Client: The target is the carrier domain of surfactin synthase subunit 1 from Bacillus subtilis: APRNGTEQKVADIWAQVLQAEQVGAYDHFFDIGGHSLAGMKMLALVHQELGVELSLKDLFQSPTVEGLAQVIASAE

My starting design is an 88-residue minibinder: HKTVEEGFKEFLEEFIEDIEELRKRVKEAEDPVEAYEEFLEFLSIGERLFKRDADENEYAREGLKMSRREKRVQEKRYERAKKERANQ

Predicted structure:
């Protein structure tokens, strides 16, 4: 389960994009149904809702909810 | 597990497949104007994302070029579709 507010926001975005009921902090985006269109929508929603413009490299280097949340927190 | 380079390559391959599917959707759409708007939004997001990594990654650079090229083509078709709707 997500461990903090940023992780919860990331998990919620992933659930929306992937149409999943629950997304855990250690789920890998590409293992739980993520693909290029979903990834692009997810990064756009992160930018829209959290104000952080992530790169594809960020996603590939940090493909878990927890990992991407740390990247987001560092960019704020 | 997969490397960042493998991630970019697979992402580009999926992006190409998505473009092919979106091309089909605009050709078959009951409301082509809305279908083109979705397609152009997809291409604009792709362009922005690939651009961030294009200087350092050849797959991102190819994705950027592909996004721009397809966007130019589909923008012309979109404008034509809007004119057709307006004339109805």

Where do they meet?

Consultant: The structures and binding effects here are all computed predictions, with no laboratory measurement behind them. The site is mostly helical, with a hydrophobic patch formed by the target's L37, M40, L43, L56 and F60. Around it lie the target's polar H35, S36, E53, S55 and K57. The binder covers it with its first two helices.

Client: What happens in the trial of F11A, on the binder's first helix?

Consultant: It ranks worse than the starting design. The binder's F11 rests against the target's S36, M40, L56 and F60, and with alanine there the complex has no reliable predicted arrangement. A methyl group probably leaves too much of the ring's space empty. The starting design remains the baseline.

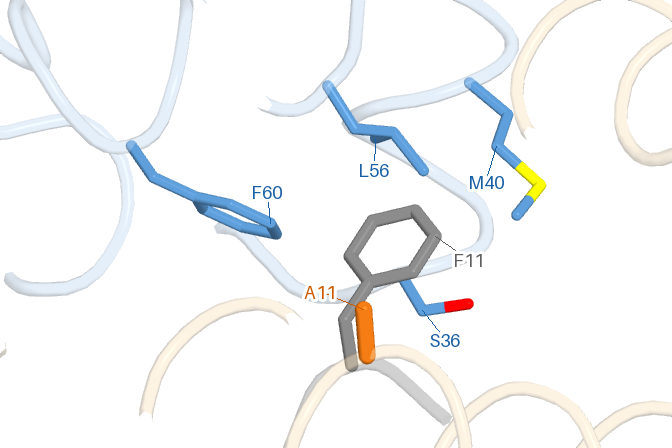
F11A beside the target's S36, M40, L56 and F60, with the old side chain gray, the new one orange and target residues blue. Here and below, any dashes link polar atoms that lie close in one sampled model; the text follows the consensus of the predictions, so the two can differ.

Client: And F11Q?

Consultant: Predicted affinity is lower, and the binder's placement is again uncertain. Glutamine is longer than alanine, but its polar amide seems a poor substitute for a ring among the target's M40, L56 and F60. The baseline keeps F11.

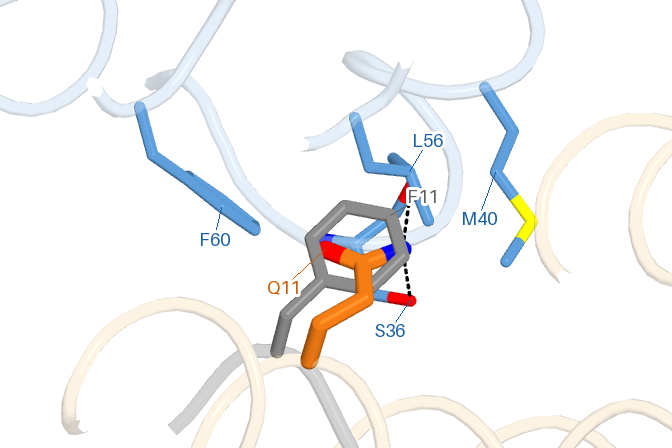
F11Q with the target's S36, M40, L56 and F60.

Client: What does G46A do in the second helix?

Consultant: It ranks far better and becomes the baseline. Glycine only grazes the target's M40, whereas alanine packs against it. The methyl plausibly fills a small gap, and alanine also favors a helix more than glycine does.

Other contacts shift too. The binder's F11 backbone and E14 gain hydrogen bonds to the target's S36, and its I45 reaches the target's A44. Meanwhile the binder's D18 loses its bond to S36, and its R52 loses a salt bridge to the target's E53.

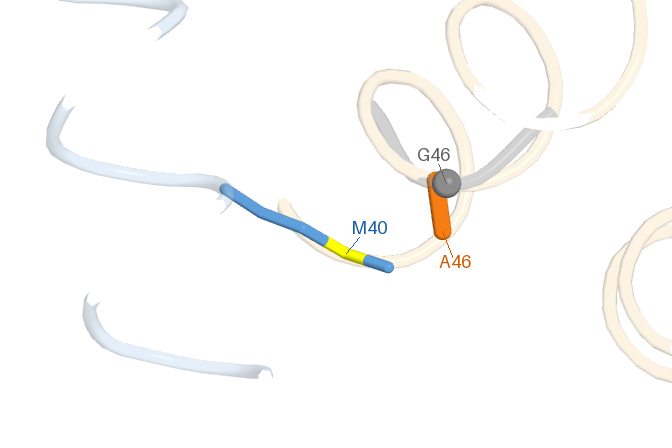
G46A next to the target's M40.

Client: How about G7S, in the first helix?

Consultant: Predicted affinity is higher, so S7 joins A46 in the baseline. The glycine hardly reaches the target's F60, while serine sits against that ring. No new hydrogen bond to the target appears, so the likely benefit is a closer fit from a little added bulk.

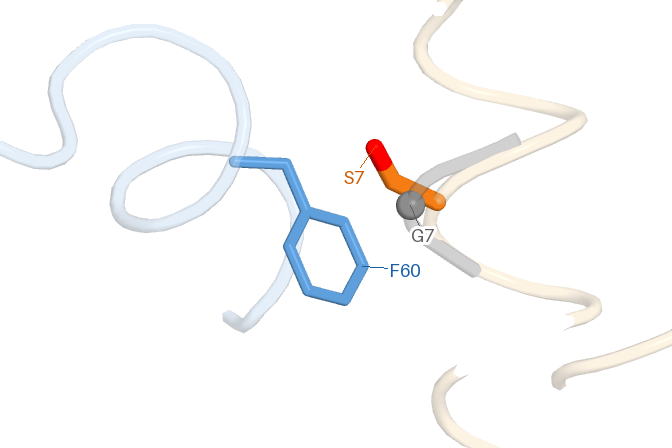
G7S next to the target's F60.

Client: What comes of F11S on this baseline?

Consultant: The design ranks far worse, and the change is dropped. Here the binder's F11 contacts the target's F30 as well as S36, M40, L56 and F60, and its backbone bonds to S36. Serine merely brushes S36, M40 and F60.

The binder's F15 and F42 also come away from the target's M40, and E14 loses a hydrogen bond to S36, although the binder's R52 regains its salt bridge. This suggests that the ring helps seat its neighbors too.

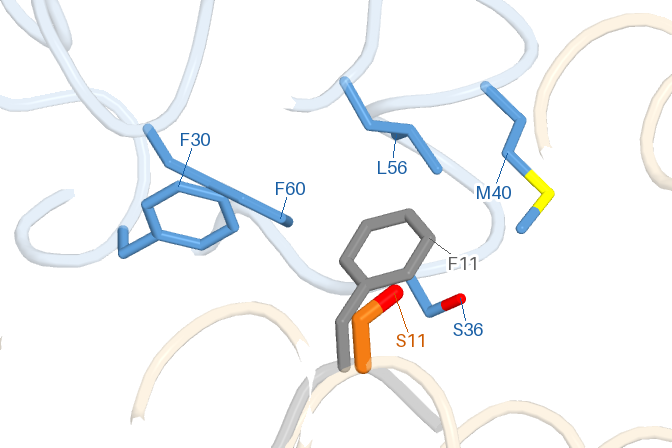
F11S among the target's F30, S36, M40, L56 and F60.

Client: How does I45M fare in the second helix?

Consultant: It ranks worse than the baseline. The binder's isoleucine lies against both M40 and A44 of the target, while methionine retains only M40. Both side chains are hydrophobic, so the branched shape of isoleucine may be what fits here. I45 stays.

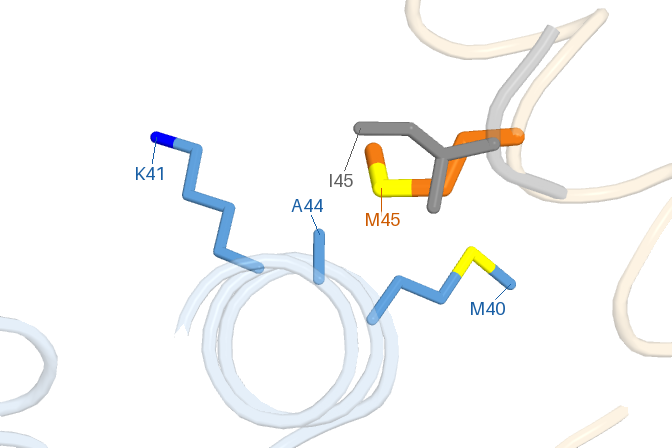
I45M with the target's M40, K41 and A44.

Client: What about F15L, in the first helix?

Consultant: Predicted affinity is far lower, so F15 is retained. Leucine still touches the target's M40, but the hydrogen bond from the binder's backbone at this position to the target's S36 disappears. Leucine has the same backbone groups, so the effect is presumably indirect: the larger ring may hold the helix where that bond can form.

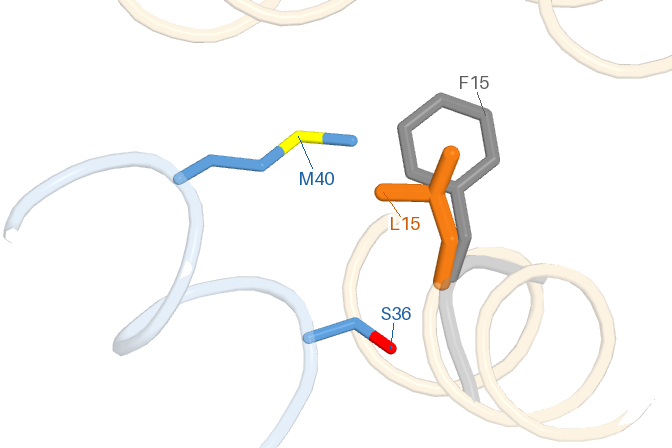
F15L beside the target's S36 and M40.

Client: And the trial of I45A?

Consultant: This ranks worse, leaving the baseline unchanged. Alanine makes no lasting contact with the target, giving up both M40 and A44. The binder's F11 also loses the target's F30, and both F11 and E14 lose hydrogen bonds to S36. Gains at the binder's V4, D18 and R52 apparently do not compensate. Both replacements for I45 lose the target's A44, which suggests that reaching it matters.

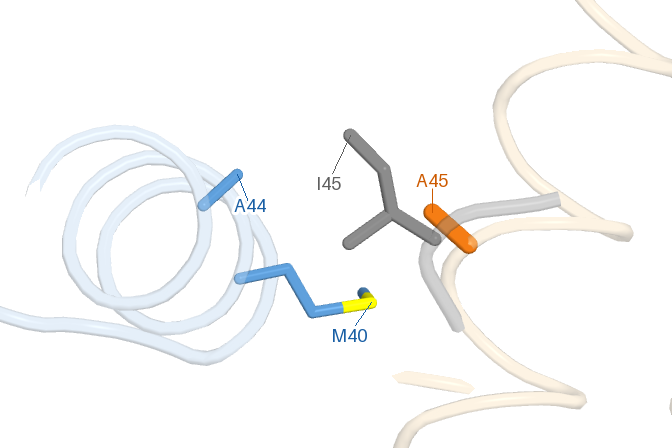
I45A with the target's M40 and A44.

Client: What does D53F do, on the binder's second helix?

Consultant: It ranks far worse and is set aside. In this baseline the binder's aspartate only lightly touches the target's S55, L56 and K57, yet phenylalanine leaves no dependable pose. In the starting design, that aspartate hydrogen-bonds to the backbone of the target's L56 and K57. A bulky ring cannot do that and may crowd the spot.

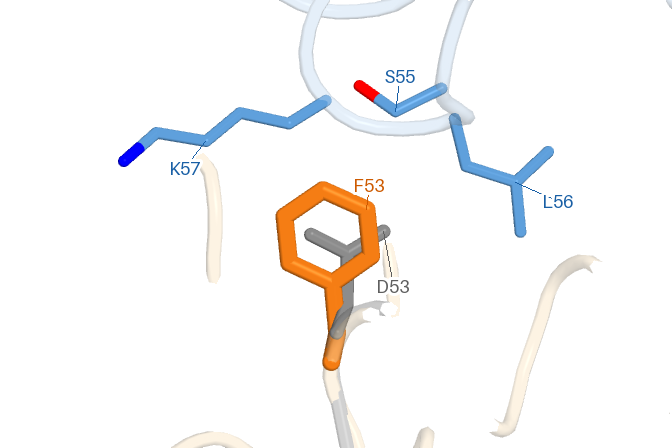
D53F near the target's S55, L56 and K57.

Client: Suppose F11Q, F42W and D53L come together?

Consultant: Predicted affinity is far lower, and none is kept. In the baseline, the binder's F11 sits in the hydrophobic patch, F42 covers the target's L37 and M40, and D53 lies near the target's L56 and K57. The variant cannot be placed with confidence, so its contacts offer no explanation. F11Q is unfavorable alone in the starting design, but the effects of the larger ring at 42 and the lost charge at 53 cannot be separated.

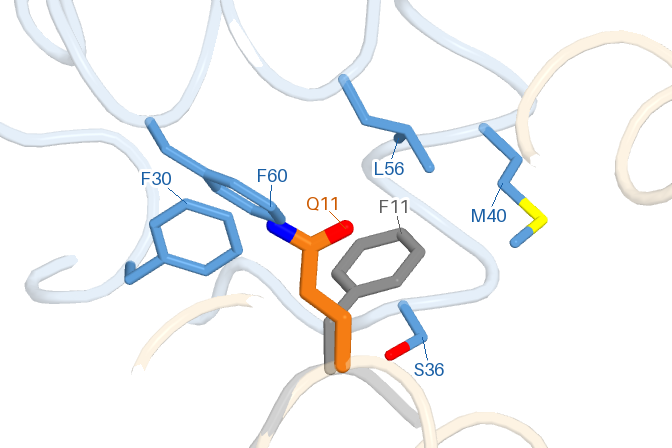
F11Q, with the variant laid onto the earlier design's pose, beside the target's F30, S36, M40, L56 and F60.

Client: What is the result for F11P?

Consultant: The design ranks far worse, so F11 stays. The ring's packing and the backbone bond to the target's S36 give way to an unresolved arrangement. Proline probably costs twice, since it cannot fill the ring's space and lacks the backbone NH that helps maintain a helix.

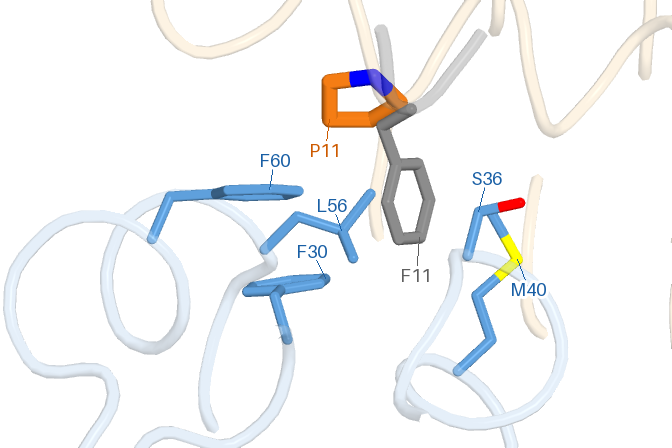
F11P with the target's F30, S36, M40, L56 and F60.

Client: What about reversing a charge in the first helix with E17K?

Consultant: Predicted affinity is about the same. Neither glutamate nor lysine makes a persistent contact with the target, which probably explains why the charge matters so little. The baseline keeps E17.

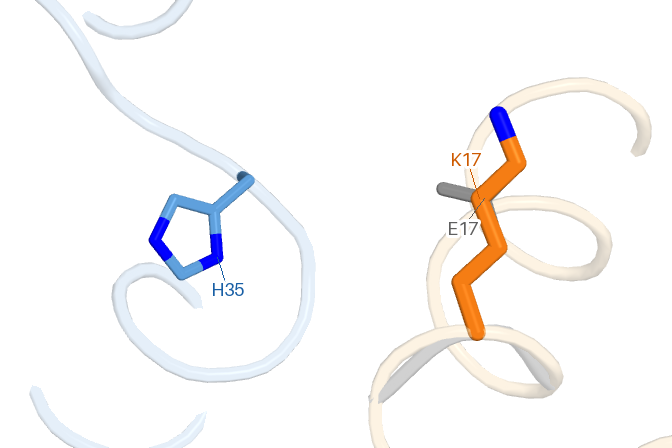
E17K with the target's H35.

Client: How do V26A, F50Y and R52K do together?

Consultant: They rank better, and all three enter the baseline. The binder's position 26, in the first helix, has no stable target contact before or after. In the second helix, Y50 keeps phenylalanine's contacts with the target's M40 and L56 while adding a hydroxyl. K52 still lies along the target's E53 and S55, but lacks arginine's hydrogen bonds to the backbone of the target's E53 and L54.

These contacts do not explain the improvement, and no single change can take the credit.

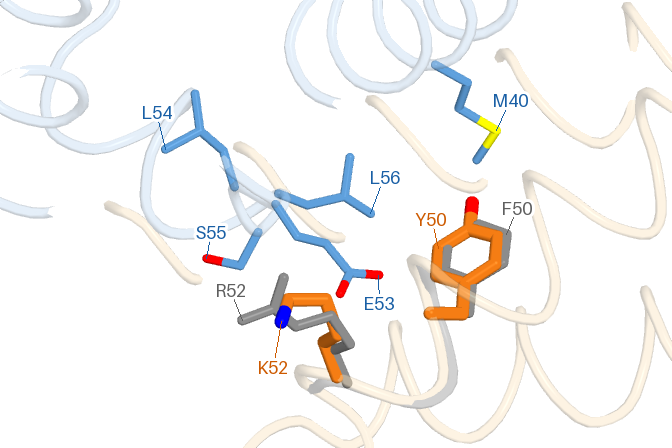
R52K and F50Y with the target's M40, E53, L54, S55 and L56.

Client: And the combination of F11L, F15V and K52L?

Consultant: It ranks far worse and is not carried forward. The binder's L11 retains the target's S36, M40, L56 and F60 but misses F30. V15 still meets the target's M40, and both positions lose their backbone bonds to S36. L52 keeps lysine's packing, though without a positive charge beside the target's E53. Around S36, the binder's E14 and D18 also rearrange.

Shrinking both rings is a plausible cause, in line with F15L, but this trial does not isolate it.

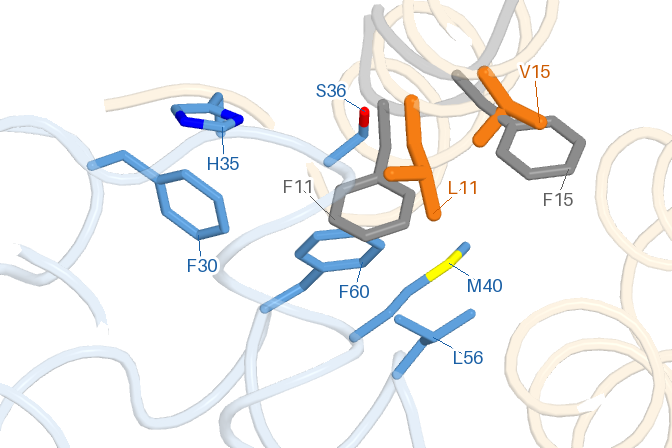
F11L and F15V with the target's F30, H35, S36, M40, L56 and F60.

Client: What happens with S7P, E14A and R48L?

Consultant: Predicted affinity is far lower, and the baseline stands. The binder's P7 still touches the target's F60, though proline may distort the first helix. A14 gives up glutamate's contact with the target's H35 and its hydrogen bonds to S36. In the second helix, L48 loses arginine's hydrogen bond to the target's H47 and salt bridge to E53.

The binder's K52 picks up a bridge to E53 and its D18 bonds to S36, apparently without making up the difference. Any of the three changes could contribute.

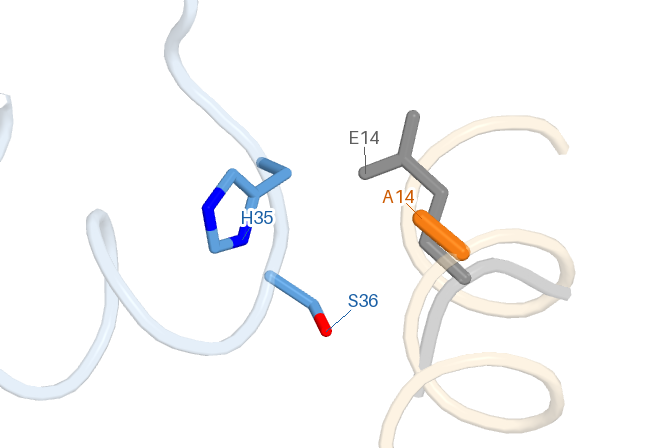
E14A beside the target's H35 and S36.

Client: What about F11L with R48Y and Y50L?

Consultant: That variant ranks far worse, so none is adopted. The binder's L11 again misses the target's F30 and the backbone bond to S36. Y48 hydrogen-bonds to the target's E53, but being neutral it forms no salt bridge, and the bond to H47 goes. L50 keeps contact with the target's M40 and L56.

The binder's K52 and D18 gain polar contacts while E14 loses one. Both variants containing F11L fare poorly, hinting that hydrophobicity alone is insufficient there, though each carries other changes.

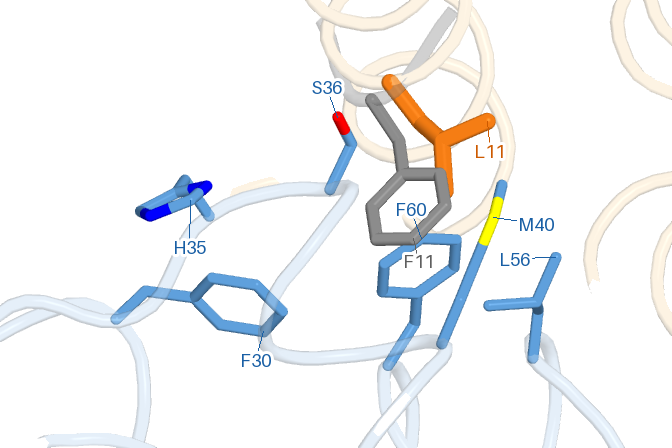
F11L with the target's F30, H35, S36, M40, L56 and F60.

Client: And E58K, in the binder's third helix?

Consultant: The ranking is essentially unchanged, and E58 stays. Neither side chain engages the target consistently. A hydrogen bond appears between the binder's D18 and the target's H35, without an evident benefit.

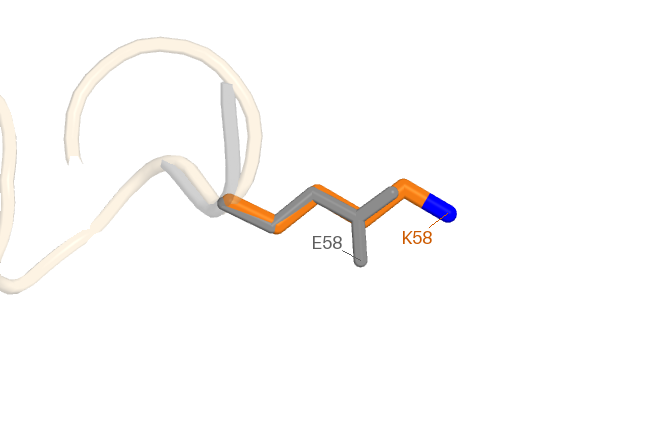
E58K, with no target residue close enough to be drawn.

Client: Which design comes out best overall?

Consultant: The one carrying G7S, V26A, G46A, F50Y and R52K. It ranks far better than the start, and its interface is predicted with confidence. Its sequence is: HKTVEESFKEFLEEFIEDIEELRKRAKEAEDPVEAYEEFLEFLSIAERLYKKDADENEYAREGLKMSRREKRVQEKRYERAKKERANQ

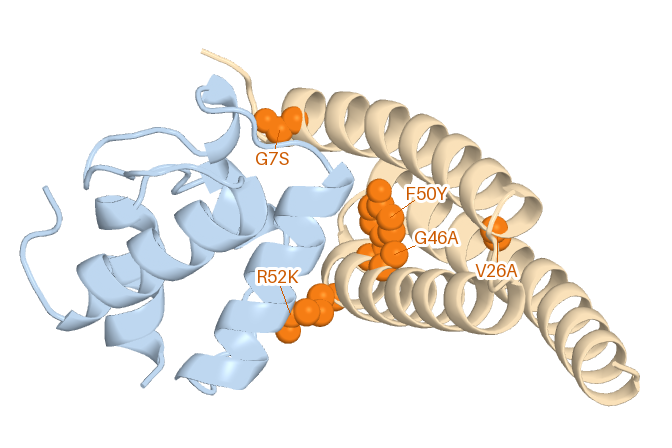
The whole final complex, with the target pale blue, the binder pale orange and side chains that differ from the start as orange spheres.

Client: So what does this target want from a binder?

Consultant: The predictions favor close hydrophobic packing around the target's M40, L56 and F60. On the binder, that means phenylalanine at 11 and 15, branched isoleucine at 45 reaching the target's A44, and small side chains in place of glycine: alanine at 46 against M40 and serine at 7 against F60. The binder's F8, F42, L49 and Y50 complete the patch, though none is tested alone.

At the rim, the modelled interface uses polar partners. The binder's E14 meets the target's H35 and S36, R48 meets H47 and E53, and D53 bonds to the backbone of L56 and K57. The evidence for E14 and R48 comes only from combined changes. Reversing the charge at binder position 17 or 58 makes little predicted difference.

The predictions argue against small, polar or proline residues at binder position 11, a smaller side chain at 15, methionine or alanine at 45, and a bulky hydrophobic ring at 53.